# Nanobody variants against a DUF2203 domain-containing protein

Target, a DUF2203 domain-containing protein from a Chloroflexota bacterium: MPQFTRAEAEALLPRVRPLLEDLKRRKATYDARPSPPVASEIEALLRELAELRVEVKDLDSGLIDFRTQRSGEEVYLCWRLGEGDRIAWWHTLEGGFAARRPLVEN

Starting nanobody, numbered sequentially along the chain: QVQLVESGGGLVQAEGSLRLSCLVSGDVSNILFMGWYRQAPGKQREFVARILSNGNTHYADSVRGRFTISKDNSKKTLYLQMGSLQPEDTAVYYCRLISDGEYWGQGTQVTVSS

Folding the sequences together gives this model.
Amino acid sequence: MPQFTRAEAEALLPRVRPLLEDLKRRKATYDARPSPPVASEIEALLRELAELRVEVKDLDSGLIDFRTQRSGEEVYLCWRLGEGDRIAWWHTLEGGFAARRPLVEN
Amino acid sequence: QVQLVESGGGLVQAEGSLRLSCLVSGDVSNILFMGWYRQAPGKQREFVARILSNGNTHYADSVRGRFTISKDNSKKTLYLQMGSLQPEDTAVYYCRLISDGEYWGQGTQVTVSS
Repeated sequence: MPQFTRAEAEALLPRVRPLLEDLKRRKATYDARPSPPVASEIEALLRELAELRVEVKDLDSGLIDFRTQRSGEEVYLCWRLGEGDRIAWWHTLEGGFAARRPLVEN
Repeated sequence: QVQLVESGGGLVQAEGSLRLSCLVSGDVSNILFMGWYRQAPGKQREFVARILSNGNTHYADSVRGRFTISKDNSKKTLYLQMGSLQPEDTAVYYCRLISDGEYWGQGTQVTVSS
């Protein structure tokens, strides 16, 4: 499975943000009134994100993960709507948002 | 965590029937909808059927009238009843669940012989 560098993932954020904002809006519409067309719209957005190899972990907050490696181990780069232009966090595949750690520059 | 486990796939002759099951385990709240997808060799994964939280269903045109999606909330199980199967229905079938995030099963192989 292809992995991202931090720079590659950050370069996708301008494309990813509008998809996540739209996804958040469509979920709100679905929650208010479930319907097949809105469900299809949600899935289409999830497919676009999957084609960019972005894994959506929470639709309401726009929480996403990118697969990467760290010291030879596959891990996730973690980013959420509102966290700006930089990806500052990572976590293990088994962990989640609560277990994320800062990316530290040396 | 949430796991989806499909079963019920196999080899069946054209015009035959199969029933797929997907067991949902783990704590799941706020399910928006569930569905079935399939992927034939060399093709992109495609939508087959979806059932919403309010019970409404939707089908791909290629399976409408032949497949039926349903769920049993007491058993935490999603079903796909497949009838009038044709060789072009041959694929790996995946269960999908959308809630706070998205979840996929590992898939079950369906092979329809001519």

All structures and binding outcomes here are predictions, with no experimental measurement behind them.

## CDR3 beside target Leu46 and Leu59

The first candidate carries I98F in the binder's CDR3, and its predicted affinity falls far below that of the starting sequence. Ile98 only grazes target Leu46 and Leu59. With phenylalanine, the nanobody cannot be placed reliably on the target. The ring may be too bulky, although such light original contacts do not explain so large a loss.

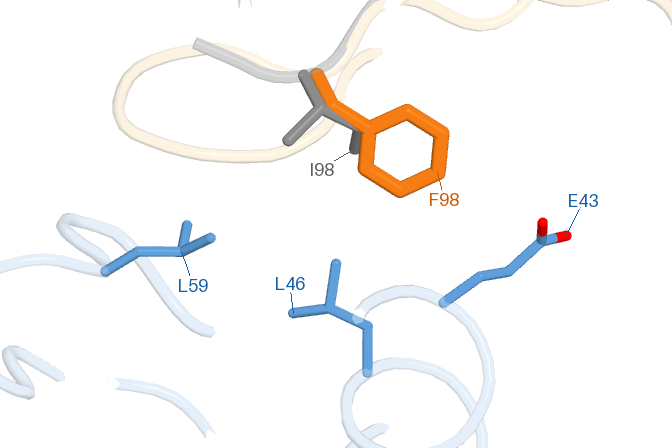
The I98F swap near target Glu43, Leu46 and Leu59, with the old side chain in gray, the new one in orange and target residues in blue. Here and below, any dashes link polar atoms that lie close in one sampled model; the discussion ignores those that don't recur across predictions.

## CDR2 and the target loop from Pro34 to Pro36

For N54P, the computed result is weaker binding. Binder Asn54 hydrogen-bonds to the backbone of target Pro34. Proline rests against that residue but has no hydrogen to donate, so the loss plausibly reflects trading a polar bond for simple contact.

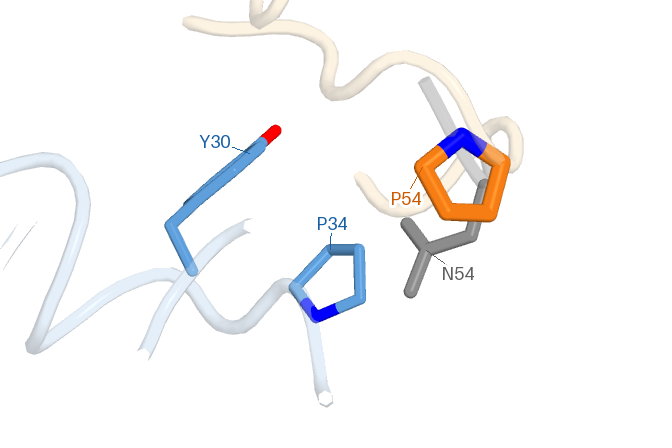
N54P with target Tyr30 and Pro34.

In the L52P variant, the modelled association is far weaker than in the parent sequence. Binder Leu52 lies against target Tyr30, Pro34, Ser35 and Pro36, a largely nonpolar patch. The proline candidate has no dependable binding position. Proline has less reach and constrains the backbone, and either could spoil the fit.

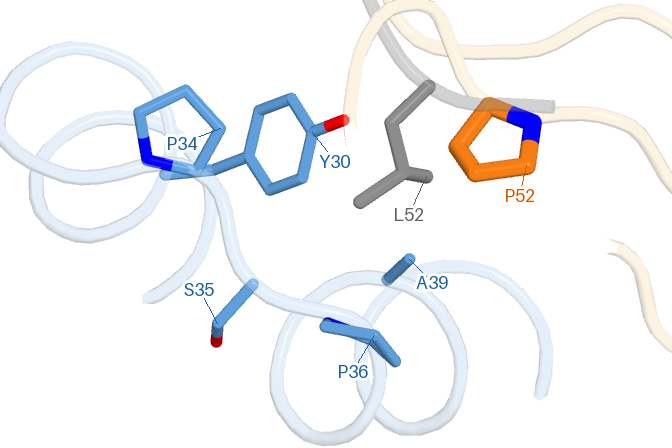
L52P with target Tyr30, Pro34, Ser35, Pro36 and Ala39.

As far as predicted binding goes, H58N is beneficial. Both histidine and asparagine touch target Pro36, while binder Arg50 loses its hydrogen bond to target Ser40. The smaller amide may sit more comfortably, but the contacts do not account for the gain. This candidate becomes the parent sequence.

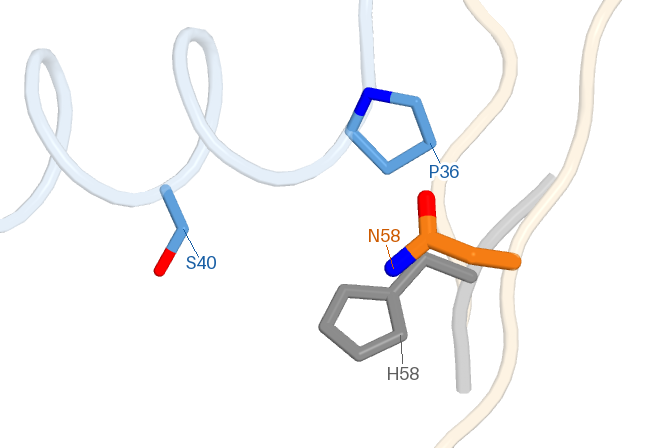
H58N with target Pro36 and Ser40.

L52Y, compared with the new parent sequence, is predicted to reduce affinity sharply. Leucine's fit against target Tyr30 and the neighboring loop gives way to an uncertain complex. Since proline is also poorly tolerated, the site seems to select for shape, and a larger side chain is no substitute.

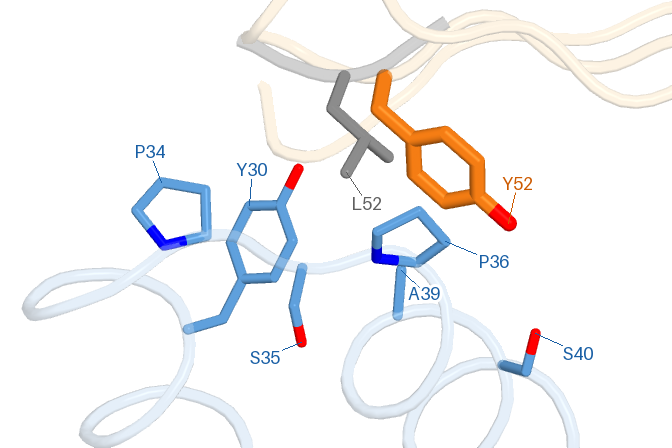
L52Y with target Tyr30, Pro34, Ser35, Pro36, Ala39 and Ser40.

## CDR1 and the target helices

With F33L, predicted affinity is greatly diminished. Binder Phe33 spans target Tyr30, Ala39, Ile42 and Glu43, whereas leucine reaches only Ala39. Elsewhere in the binder, Ile98 gains contact with Glu43, but Tyr37 loses its close fit against that residue, Arg50 leaves Ala39, and Ser53 loses a hydrogen bond to Tyr30. Leucine probably cannot fill the space the ring occupies.

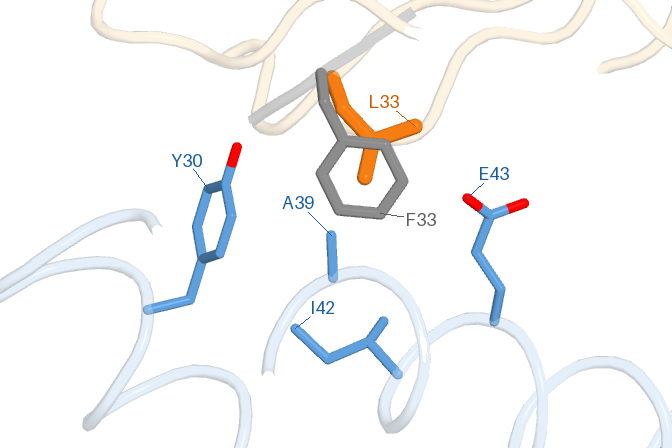
F33L with target Tyr30, Ala39, Ile42 and Glu43.

The computation for L32F gives much weaker binding. Binder Leu32 nestles against target Lys27 and Tyr30, and its backbone hydrogen-bonds to Tyr30. No trustworthy arrangement emerges with phenylalanine, whose rigid ring may crowd the helix and displace that bond.

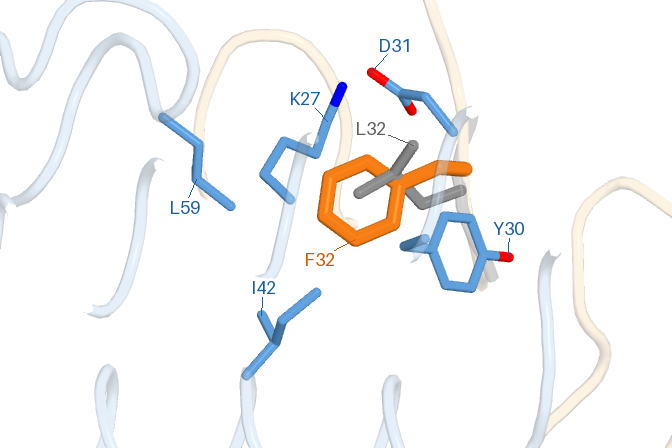
L32F with target Lys27, Tyr30, Asp31, Ile42 and Leu59.

## The CDR2 and CDR3 edges of the interface

The N54R variant is predicted to hold the target far more weakly than the parent sequence does. In this parent, binder Asn54 only brushes target Pro34, yet a long, charged arginine leaves the whole complex poorly defined. That faint contact does not explain the size of the effect.

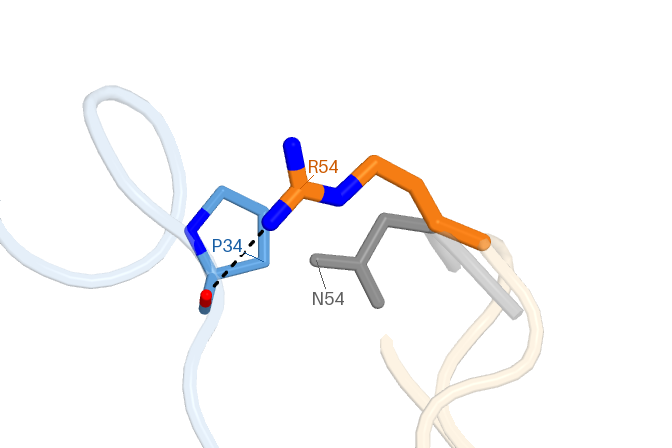
N54R beside target Pro34.

For predicted binding, the CDR3 swap E102A is beneficial. Glutamate and alanine both contact target Leu46. Binder Ile98 gains contact with target Glu43, while Tyr37 no longer lies closely against it and Arg50 loses its salt bridge to it. A methyl group plausibly suits a leucine neighbor better than a carboxylate does, and removing a negative charge may ease the approach to an acidic helix. The parent sequence now carries H58N and E102A.

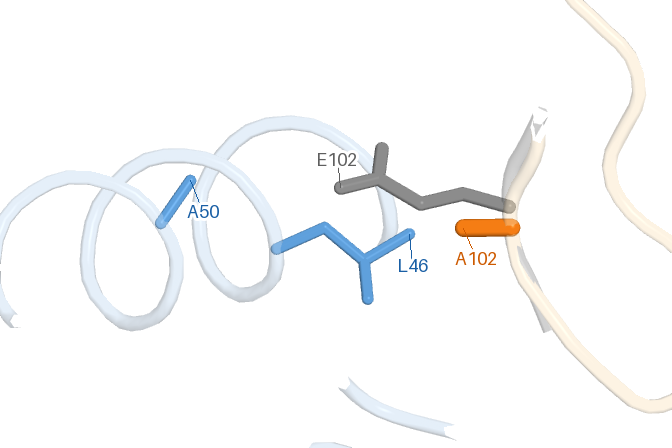
E102A with target Leu46 and Ala50.

N54R, made on this updated parent sequence, is predicted to reduce affinity. Here binder Asn54 both touches target Pro34 and hydrogen-bonds to its backbone, and arginine keeps only the touch. Binder Leu52 gains contact with Pro34, but Ser53 loses both its backbone and side-chain hydrogen bonds to target Tyr30. Arginine can donate hydrogen bonds, but is probably too long to reproduce this one.

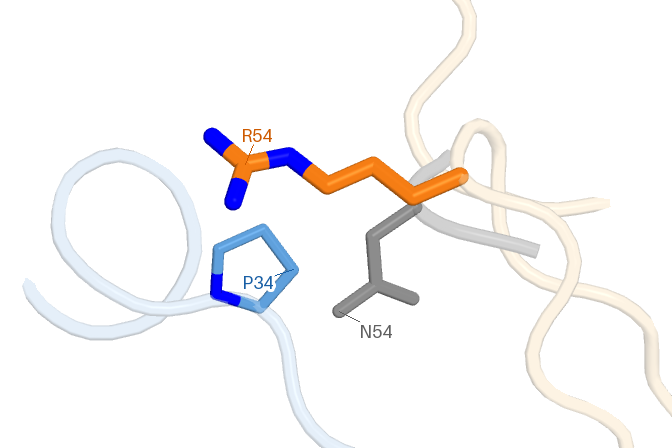
N54R beside target Pro34, in the background of H58N and E102A.

## CDR1 and CDR2 around target Tyr30

Predicted affinity is diminished when F33L is made on the same parent sequence. Leucine again keeps target Ala39 while giving up Tyr30, Ile42 and Glu43. Binder Arg50 gains a hydrogen bond to target Ser40, but Ser53 loses one to Tyr30 and Arg96 lies less closely against Glu43. The same shrunken footprint in both backgrounds argues for a full aromatic ring.

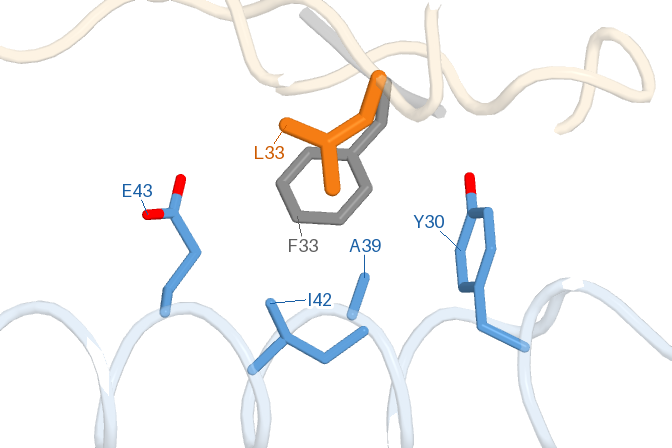
F33L with target Tyr30, Ala39, Ile42 and Glu43, in the background of H58N and E102A.

Computed binding is weaker with N54S. Serine makes no lasting contact with the target, so both the bond to target Pro34 and the contact with it disappear, as do binder Ser53's bonds to target Tyr30. Although polar, serine appears too short to stand in for asparagine.

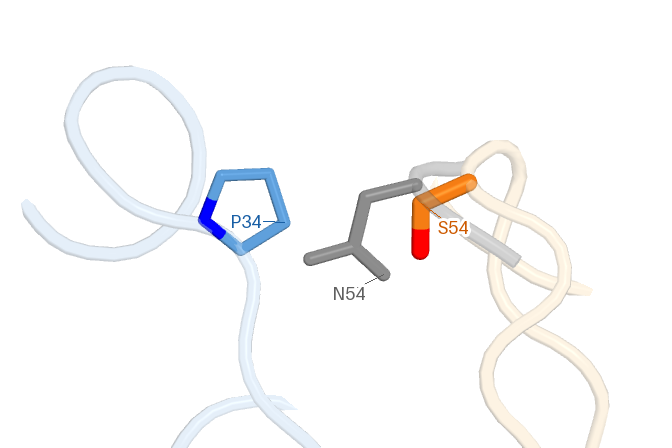
N54S beside target Pro34.

In the S53Y variant, the predicted interaction is far weaker than in the parent sequence. Binder Ser53 hydrogen-bonds to target Tyr30 through both backbone and side chain, and with tyrosine the binding position becomes uncertain. The hydroxyl survives, but at the end of a large ring that probably cannot fit so close to the target.

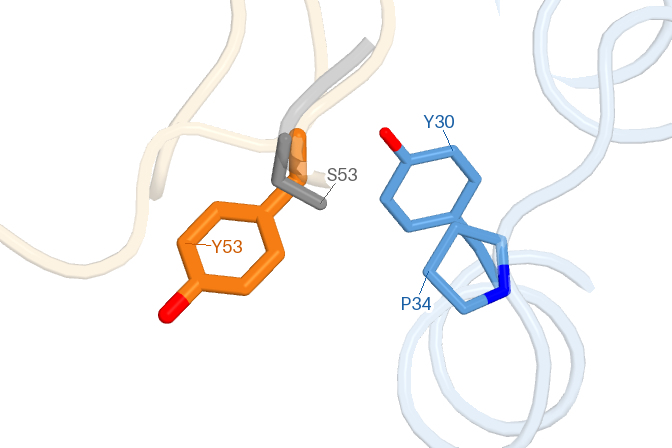
S53Y with target Tyr30 and Pro34, the variant laid onto the earlier design's pose.

In terms of predicted binding, L52W is highly detrimental. In this parent sequence, binder Leu52 contacts target Tyr30, Ser35 and Pro36. Tryptophan yields no reliable complex, consistent with a space too confined for its double ring.

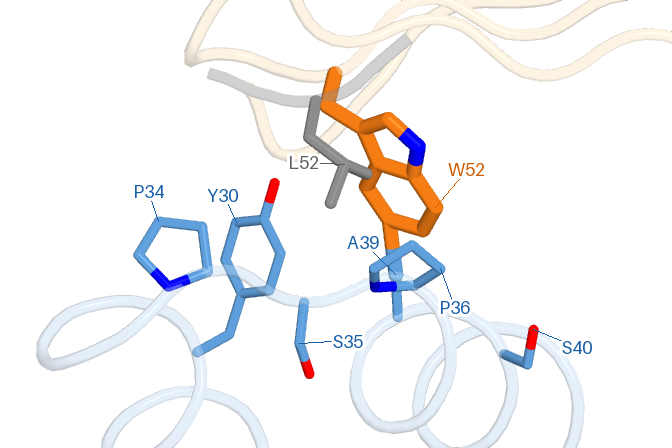
L52W with target Tyr30, Pro34, Ser35, Pro36, Ala39 and Ser40.

L52F, compared with the parent sequence, is predicted to reduce affinity severely. Again no well-defined arrangement replaces leucine's contacts with target Tyr30, Ser35 and Pro36. Phenylalanine lacks the polar groups of tyrosine and tryptophan, so shape is the likelier problem shared by all the replacements here.

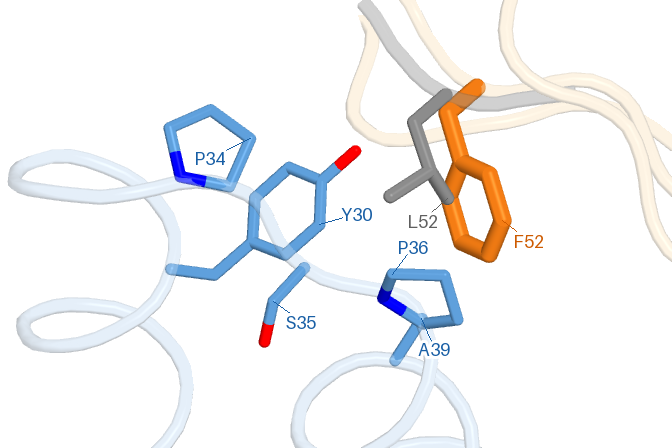
L52F with target Tyr30, Pro34, Ser35, Pro36 and Ala39.

With N54M, predicted affinity is much diminished. Methionine cannot donate asparagine's hydrogen bond to target Pro34 and finds no stable contact of its own. Binder Leu52 picks up Pro34, but Ser53 loses both bonds to target Tyr30 and Arg96 loses its close fit against target Glu43. As with arginine and serine, the disturbance reaches Ser53, suggesting that Asn54 helps position this part of CDR2.

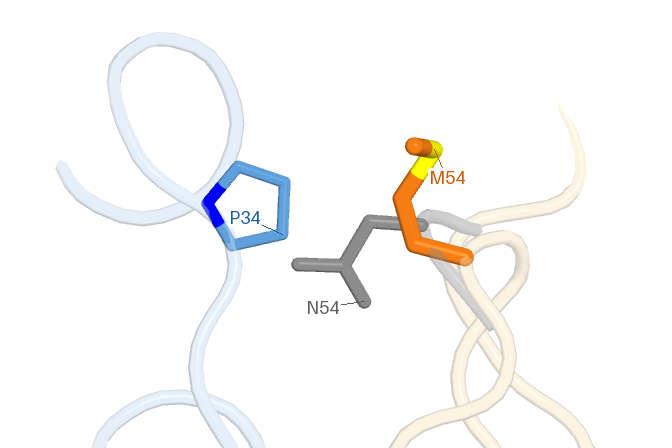
N54M beside target Pro34.

## Beside target Pro36 and Ala39

Computed binding is essentially unaltered by N58S. Binder Asn58 rests against target Pro36, serine only skims it, and binder Arg50 loses contact with target Ala39. These contacts seem to contribute little. With no clear gain, the parent sequence keeps asparagine.

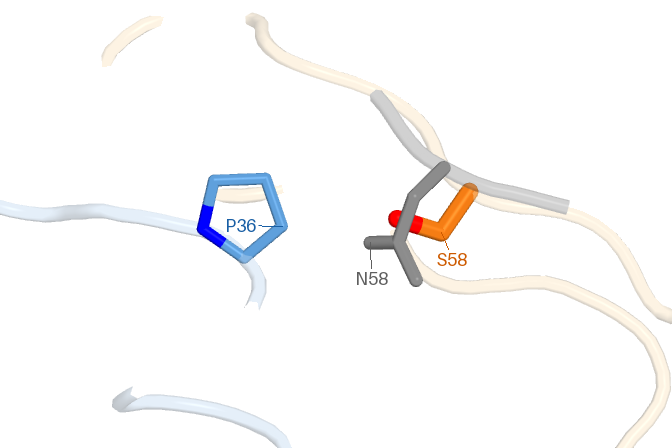
N58S beside target Pro36.

The F33Y variant is modelled as binding more weakly than the parent sequence. Tyrosine keeps contact with target Tyr30, Ala39 and Glu43 and adds hydrogen bonds to Glu43 and the Ala39 backbone, but loses Ile42. Binder Arg50 gains a bond to target Ser40, while Ser53 loses one to Tyr30, and Arg96 and Ile98 lose their close fit against Glu43. The new bonds apparently do not repay the disturbed packing. Leucine also loses Ile42, which suggests that this nonpolar contact matters.

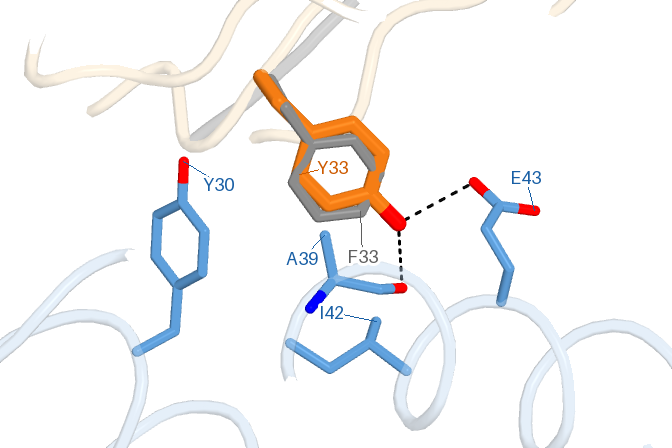
F33Y with target Tyr30, Ala39, Ile42 and Glu43.

## The complete interface

The best design carries H58N and E102A. It is predicted to bind far better than the starting nanobody, and its interface is modelled with confidence.

Final sequence: QVQLVESGGGLVQAEGSLRLSCLVSGDVSNILFMGWYRQAPGKQREFVARILSNGNTNYADSVRGRFTISKDNSKKTLYLQMGSLQPEDTAVYYCRLISDGAYWGQGTQVTVSS

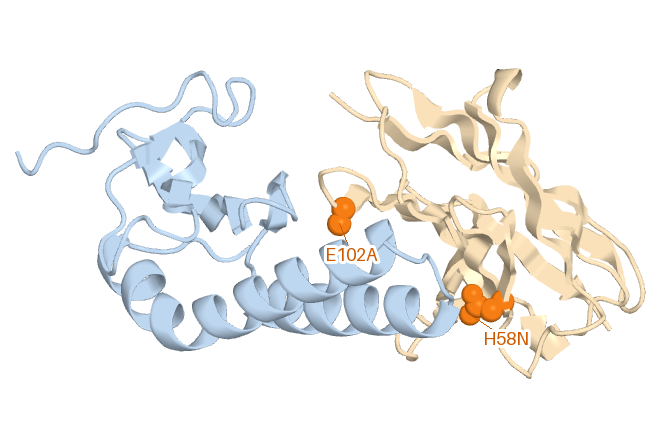
The whole final complex, with the target in pale blue, the binder in pale orange and the side chains that differ from the start as orange spheres.

The predictions favor a binder that fits closely around target Tyr30 and the adjoining loop and helix. Binder positions 32 and 52 want leucine, the first against target Lys27 and Tyr30 and the second against Tyr30, Ser35 and Pro36. Position 33 wants phenylalanine, whose nonpolar ring reaches Tyr30, Ala39, Ile42 and Glu43. Compact hydrogen-bonding residues complete this core, with binder Ser53 bonding to target Tyr30 and Asn54 to the backbone of target Pro34.

Toward the edges, the predictions favor a small polar residue at binder position 58, isoleucine over phenylalanine at 98, and alanine over glutamate at 102, next to target Leu46. The final model also has binder Tyr37 hydrogen-bonded and Arg96 salt-bridged to target Glu43, binder Arg50 against target Ala39, and a backbone-to-backbone bond from binder Asp100 to target Leu59, though no swap tests these positions directly.

The changes to avoid, by these predictions, are aromatic rings at binder positions 32, 52, 53 and 98, proline at 52, and any of the tested replacements for Asn54. At position 33, both a smaller side chain and an added hydroxyl are disfavored, even when the hydroxyl brings new hydrogen bonds.